# Fitting an antibody to a bacterial sugar phosphatase

How does an antibody hold a patch made mostly of loops, where charges of both signs lie among tyrosine rings? Water already suits those charged groups, so a binder must offer something in return for displacing it. Here the patch belongs to bacterial D,D-heptose 1,7-bisphosphate phosphatase, and the binder is an antibody Fv.

Target sequence: MGLSFSEQRDSHTTSVVSGATNLVILDRDGVINRDSDAYIRSVAEFQPLPGSIEAIARLKRAGYRVAVATNQSGVGRGYFDSKALEAMHARLNELVSAQCQMPIDLIVYCPHRPEDHCDCRKPEPGLLLRIEAELKTSIANVPFIGDSIRDLQAARRVGARPILVRTGKGRAAETQLEQANLTSVPVFDDLAAAVADILSA

Starting design: VH: QVQLVQSGAEVKKPGASVKVSCKAFGYTFTGPEIHWVRQAPGQGLEWVGWIEPDEGRARYAQKFQGRVTMTRDTSISTAYMELSRLRSDDTAVYYCARVESGKDVNGLAYWGQGTMVTVSS VL: DIQMTQSPSSVSASVGDRVTIACQASQSISNNLNWYQQRPGKAPQLLIYKASTLQSGVPSRFSGSGSGTDFTLTINSLQPEDFATYYCQQGKFDLYTFGGGTKLEIK

All structures and outcomes here are computed, with no experiment to confirm them. Binder residues are marked heavy or light and numbered sequentially along each chain. Each step is compared with the running best, initially the starting design.

## Step 1

Good or bad for binding: changing heavy glycine 31 to aspartate?

Prediction: Very bad. In CDR-H1, heavy Gly31 hydrogen-bonds through its backbone to target Arg77. The variant cannot be placed reliably, so its contacts are unknown. Aspartate may restrict the backbone or repel nearby target Glu115. Glycine stays.

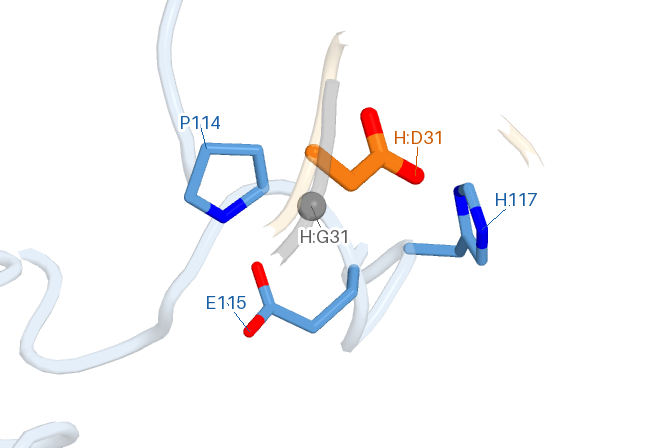
Heavy glycine 31 to aspartate near target Pro114, Glu115 and His117, with the old residue gray, the new one orange and the target's residues blue. Here and below, any dashes link polar atoms that lie close in one sampled model; the text goes by what most predictions agree on, which may be fewer bonds.

## Step 2

True or false: changing heavy arginine 57 to leucine makes binding less tight than in the running best?

Prediction: True, far less tight. Heavy Arg57 in CDR-H2 forms a salt bridge with target Asp35, hydrogen-bonds to the backbone of target Ser36 and Ala38, and lies along target Asp37 to Tyr39. Leucine cannot supply those polar bonds, which may be why no dependable complex emerges. Arginine stays.

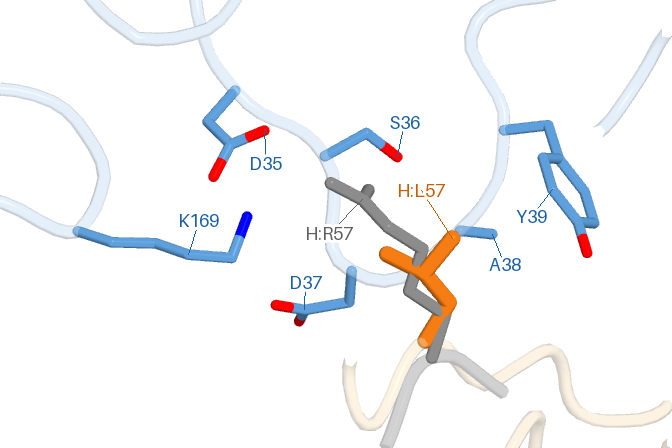
Heavy arginine 57 to leucine, with target Asp35 to Tyr39 and Lys169.

## Step 3

Would changing heavy glutamate 33 to aspartate tighten or loosen the grip on the target?

Prediction: Loosen it greatly. Heavy Glu33 in CDR-H1 rests against target Arg77 and Tyr79, making a salt bridge to the first and a hydrogen bond to the second. The variant's placement is uncertain. Aspartate keeps the charge but is one carbon shorter, suggesting that reach matters. Glutamate is retained.

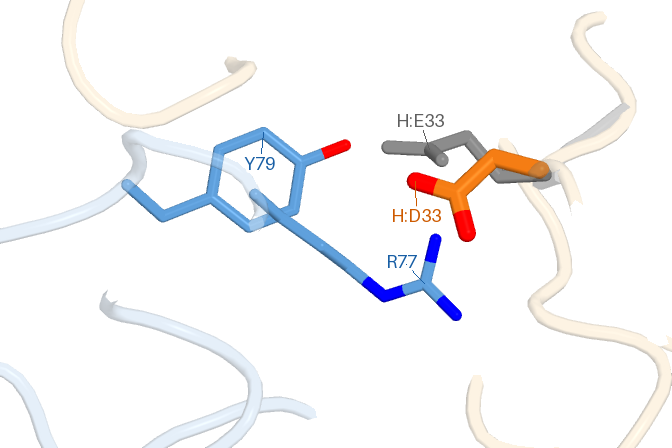
Heavy glutamate 33 to aspartate, overlaid on the earlier pose, with target Arg77 and Tyr79.

## Step 4

Does binding rise after changing light aspartate 94 to tyrosine?

Prediction: No, it falls steeply. Light Asp94 in CDR-L3 sits against target Arg41 and Tyr79 and pairs its charge with that arginine. Neutral tyrosine gives no trustworthy arrangement, perhaps through the lost salt bridge, the added bulk or both. The change is dropped.

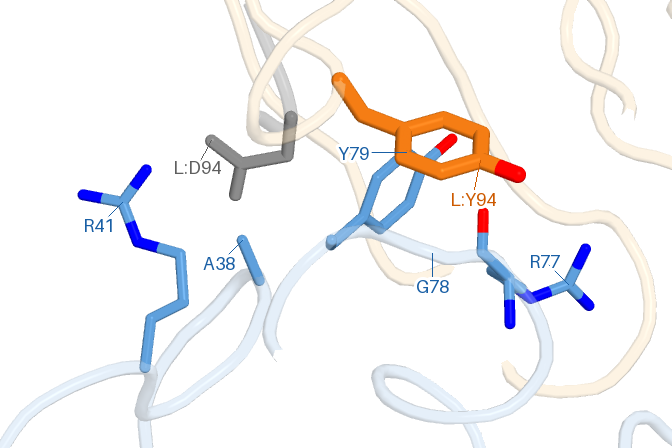
Light aspartate 94 to tyrosine, overlaid on the earlier pose, near target Ala38, Arg41, Arg77 and Tyr79.

## Step 5

Claim: changing heavy proline 32 to histidine leaves binding about equal. True or false?

Prediction: False; the variant binds far worse. Heavy Pro32 in CDR-H1 only grazes target Arg77 and Glu115, and the variant has no clear placement, so contacts explain little. Proline's rigid ring may position its neighbors, heavy Gly31 and Glu33. Proline stays.

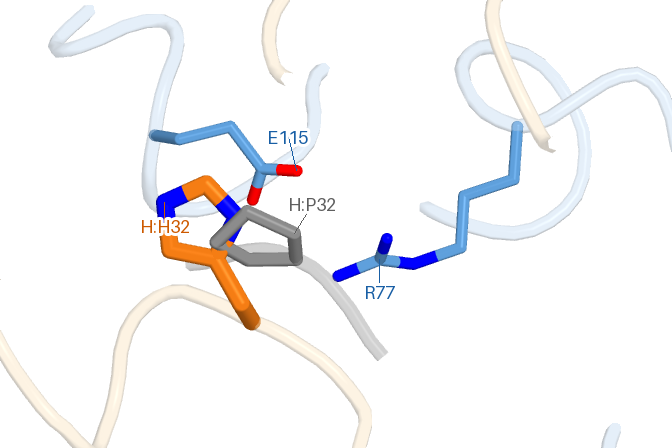
Heavy proline 32 to histidine, with target Arg77 and Glu115.

## Step 6

Up, down or flat: where does binding go on changing heavy glutamate 55 to arginine?

Prediction: Sharply down. Heavy Glu55 in CDR-H2 makes salt bridges with target Arg121 and Arg150. The variant's contacts are unresolved, but reversing the charge probably turns attraction into repulsion. The running best is unchanged.

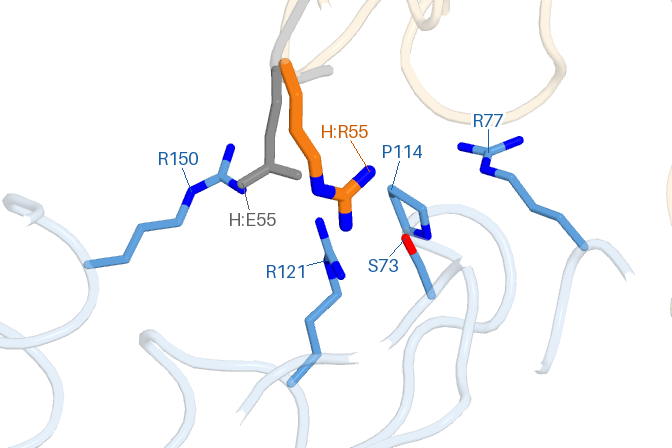
Heavy glutamate 55 to arginine, overlaid on the earlier pose, near target Pro114, Arg121 and Arg150.

## Step 7

Is changing light aspartate 94 to phenylalanine good or bad for binding?

Prediction: Bad, by a wide margin. Phenylalanine cannot keep the salt bridge to target Arg41, and the modelled complex is unreliable. Since the ring fares badly with or without a hydroxyl, that group is unlikely to explain tyrosine's result. Aspartate stays.

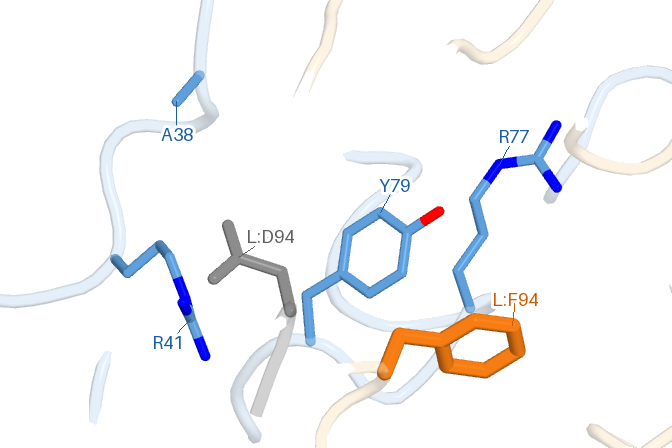
Light aspartate 94 to phenylalanine, with target Ala38, Arg41, Arg77 and Tyr79.

## Step 8

True or false: changing light aspartate 94 to leucine weakens binding?

Prediction: True, and severely. The fit against target Arg41 and Tyr79 gives way to an uncertain arrangement. Leucine branches like aspartate and is smaller than either ring, so the missing negative charge is the likeliest shared cause. Aspartate is kept.

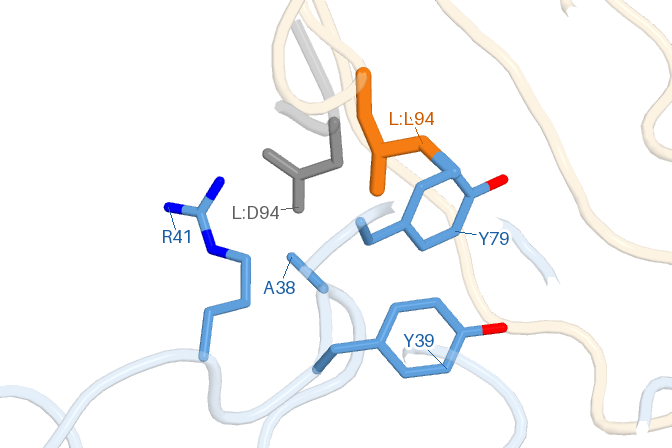
Light aspartate 94 to leucine, with target Ala38, Tyr39, Arg41 and Tyr79.

## Step 9

Would changing heavy glutamate 33 to tryptophan tighten or loosen the grip?

Prediction: Loosen it a great deal. Tryptophan can stack with arginine and tyrosine, yet no credible fit replaces glutamate's bonds to target Arg77 and Tyr79. Together with the aspartate result, this suggests a need for both charge and length. Glutamate remains.

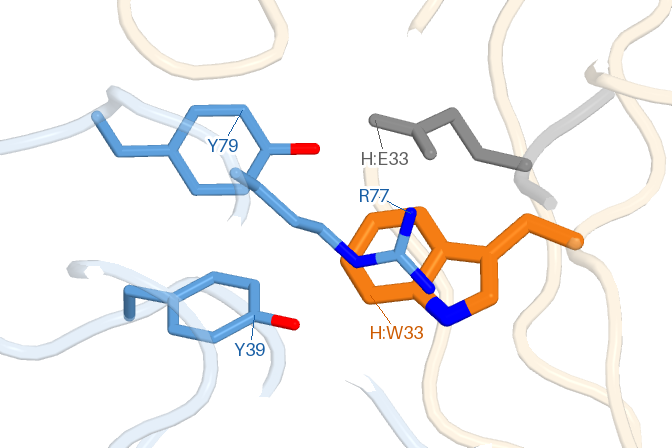
Heavy glutamate 33 to tryptophan, with target Tyr39, Arg77 and Tyr79.

## Step 10

Does binding rise after changing heavy alanine 58 to phenylalanine?

Prediction: Yes, it rises greatly. Heavy Ala58 in CDR-H2 shares a backbone-to-backbone hydrogen bond with target Asp37. Phenylalanine keeps it and also presses against that residue, plausibly burying more surface and sheltering the bond from water.

Elsewhere, hydrogen bonds appear from heavy Glu33 to target Tyr39, from heavy Arg59 to that tyrosine's backbone, and from the backbone of heavy Ser101 to target Arg113. Heavy Trp50 loses its packing with target Tyr79. This wider resettling may contribute to the gain. The variant becomes the running best.

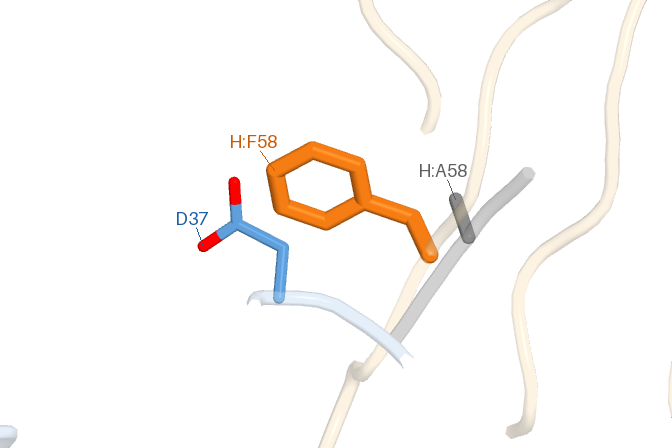
Heavy alanine 58 to phenylalanine, with target Asp37.

## Step 11

Claim: after changing heavy aspartate 104 to glycine, the variant and the running best bind about equally. True or false?

Prediction: False; the variant binds better. Heavy Asp104 in CDR-H3 merely skims target Val75 to Gly78, whereas glycine makes a backbone-to-backbone hydrogen bond with target Gly76. Having no side chain probably lets the loop adopt a closer fit. The recent hydrogen bonds from heavy Glu33 and Arg59 to target Tyr39 disappear, so they seem dispensable. Glycine is carried forward.

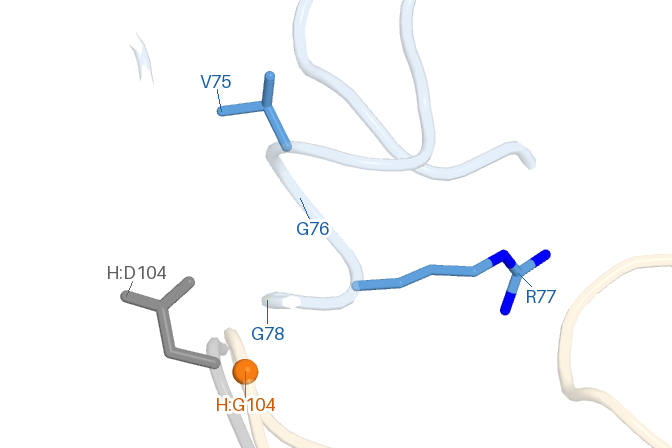
Heavy aspartate 104 to glycine, with target Val75, Gly76, Arg77 and Gly78.

## Step 12

Up, down or flat: how does changing light glycine 91 to histidine affect binding?

Prediction: Up. This CDR-L3 position only brushes target Tyr79 before and after, so its own contacts do not explain the gain. Heavy Asn106 does acquire a hydrogen bond to the backbone of target Arg77, hinting that histidine helps position CDR-H3. Histidine joins the running best.

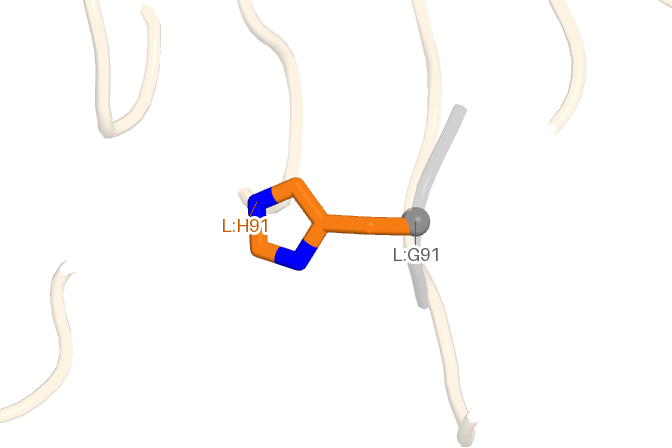
Light glycine 91 to histidine, with no target residue near enough to draw.

## Step 13

Good or bad for binding: changing heavy arginine 57 to serine?

Prediction: Bad. Arginine's salt bridge to target Asp35 and hydrogen bonds to the backbone of target Ser36 and Ala38 vanish, leaving faint contact with target Asp37 and Ala38. Serine is polar but short. As with leucine, the lost bonds apparently outweigh any relief from removing a positive charge near target Lys169. Arginine stays.

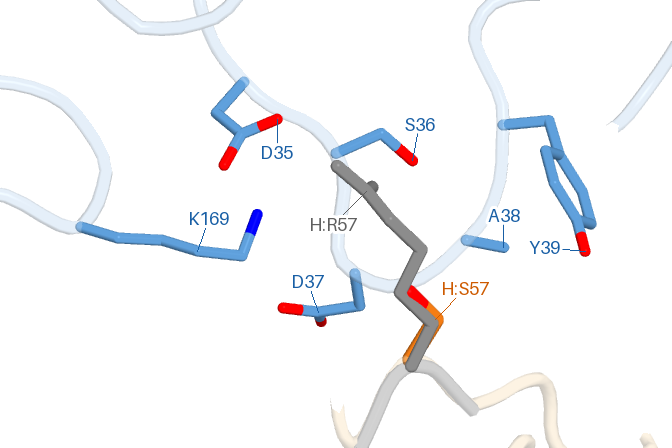
Heavy arginine 57 to serine, with target Asp35 to Tyr39 and Lys169.

## Step 14

True or false: changing heavy phenylalanine 58 to threonine makes the design bind less tightly?

Prediction: True, it binds less tightly. The backbone hydrogen bond to target Asp37 survives, but the packing there goes. Heavy Glu55 also loses its salt bridge to target Arg150, and light Phe93 its packing with target Arg41, although heavy Trp50 regains target Tyr79. Both alanine and threonine trail phenylalanine, suggesting that the ring's broad surface matters. Phenylalanine is kept.

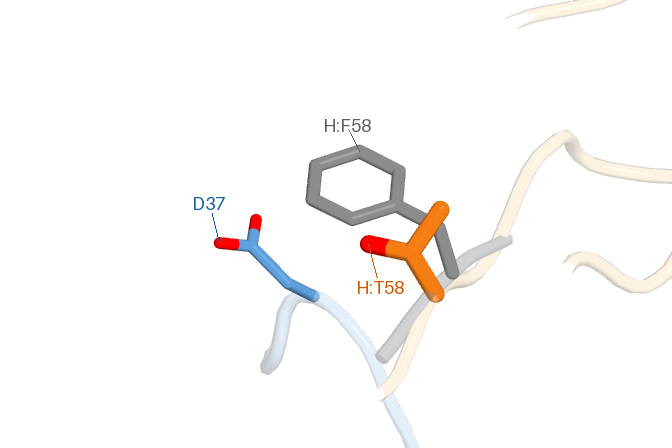
Heavy phenylalanine 58 to threonine, with target Asp37.

## Step 15

Would changing light leucine 95 to tryptophan tighten or loosen the grip?

Prediction: Neither, likely. At this CDR-L3 position, both residues make only glancing contact with target Arg41, so the larger side chain seems to add little. Leucine stays.

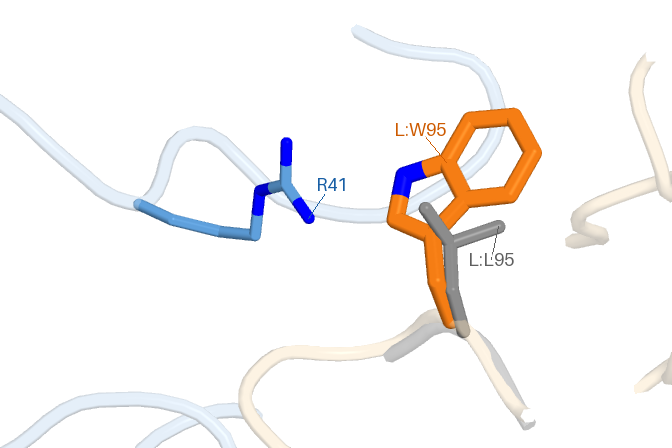
Light leucine 95 to tryptophan, with target Arg41.

## Which design ranks highest?

The design from step 12 leads, combining heavy Phe58, heavy Gly104 and light His91. It is predicted to bind far better than the start, with a confidently modelled interface.

Final design: VH: QVQLVQSGAEVKKPGASVKVSCKAFGYTFTGPEIHWVRQAPGQGLEWVGWIEPDEGRFRYAQKFQGRVTMTRDTSISTAYMELSRLRSDDTAVYYCARVESGKGVNGLAYWGQGTMVTVSS VL: DIQMTQSPSSVSASVGDRVTIACQASQSISNNLNWYQQRPGKAPQLLIYKASTLQSGVPSRFSGSGSGTDFTLTINSLQPEDFATYYCQQHKFDLYTFGGGTKLEIK

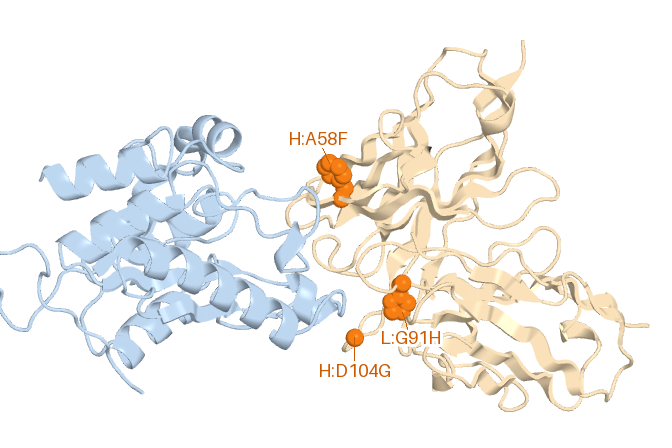
The whole final complex, with the target pale blue, the binder pale orange and the side chains that differ from the start as orange spheres.

## What does this target want from a binder?

The predictions favor acidic side chains facing the target's arginines: heavy Glu33 at target Arg77, light Asp94 at target Arg41, and heavy Glu55, alongside the untested heavy Asp54, at target Arg121 and Arg150. Along the target loop from Asp35 to Ala38, they favor the long, positive heavy Arg57 beside the aromatic heavy Phe58. They also prefer glycine at heavy 31 and 104, proline at heavy 32 and histidine at light 91, probably for loop shape.

They argue against shortening, neutralizing or reversing the acids where tried, trading heavy Arg57 for a shorter neutral residue, shrinking heavy Phe58, or disturbing heavy Gly31 and Pro32.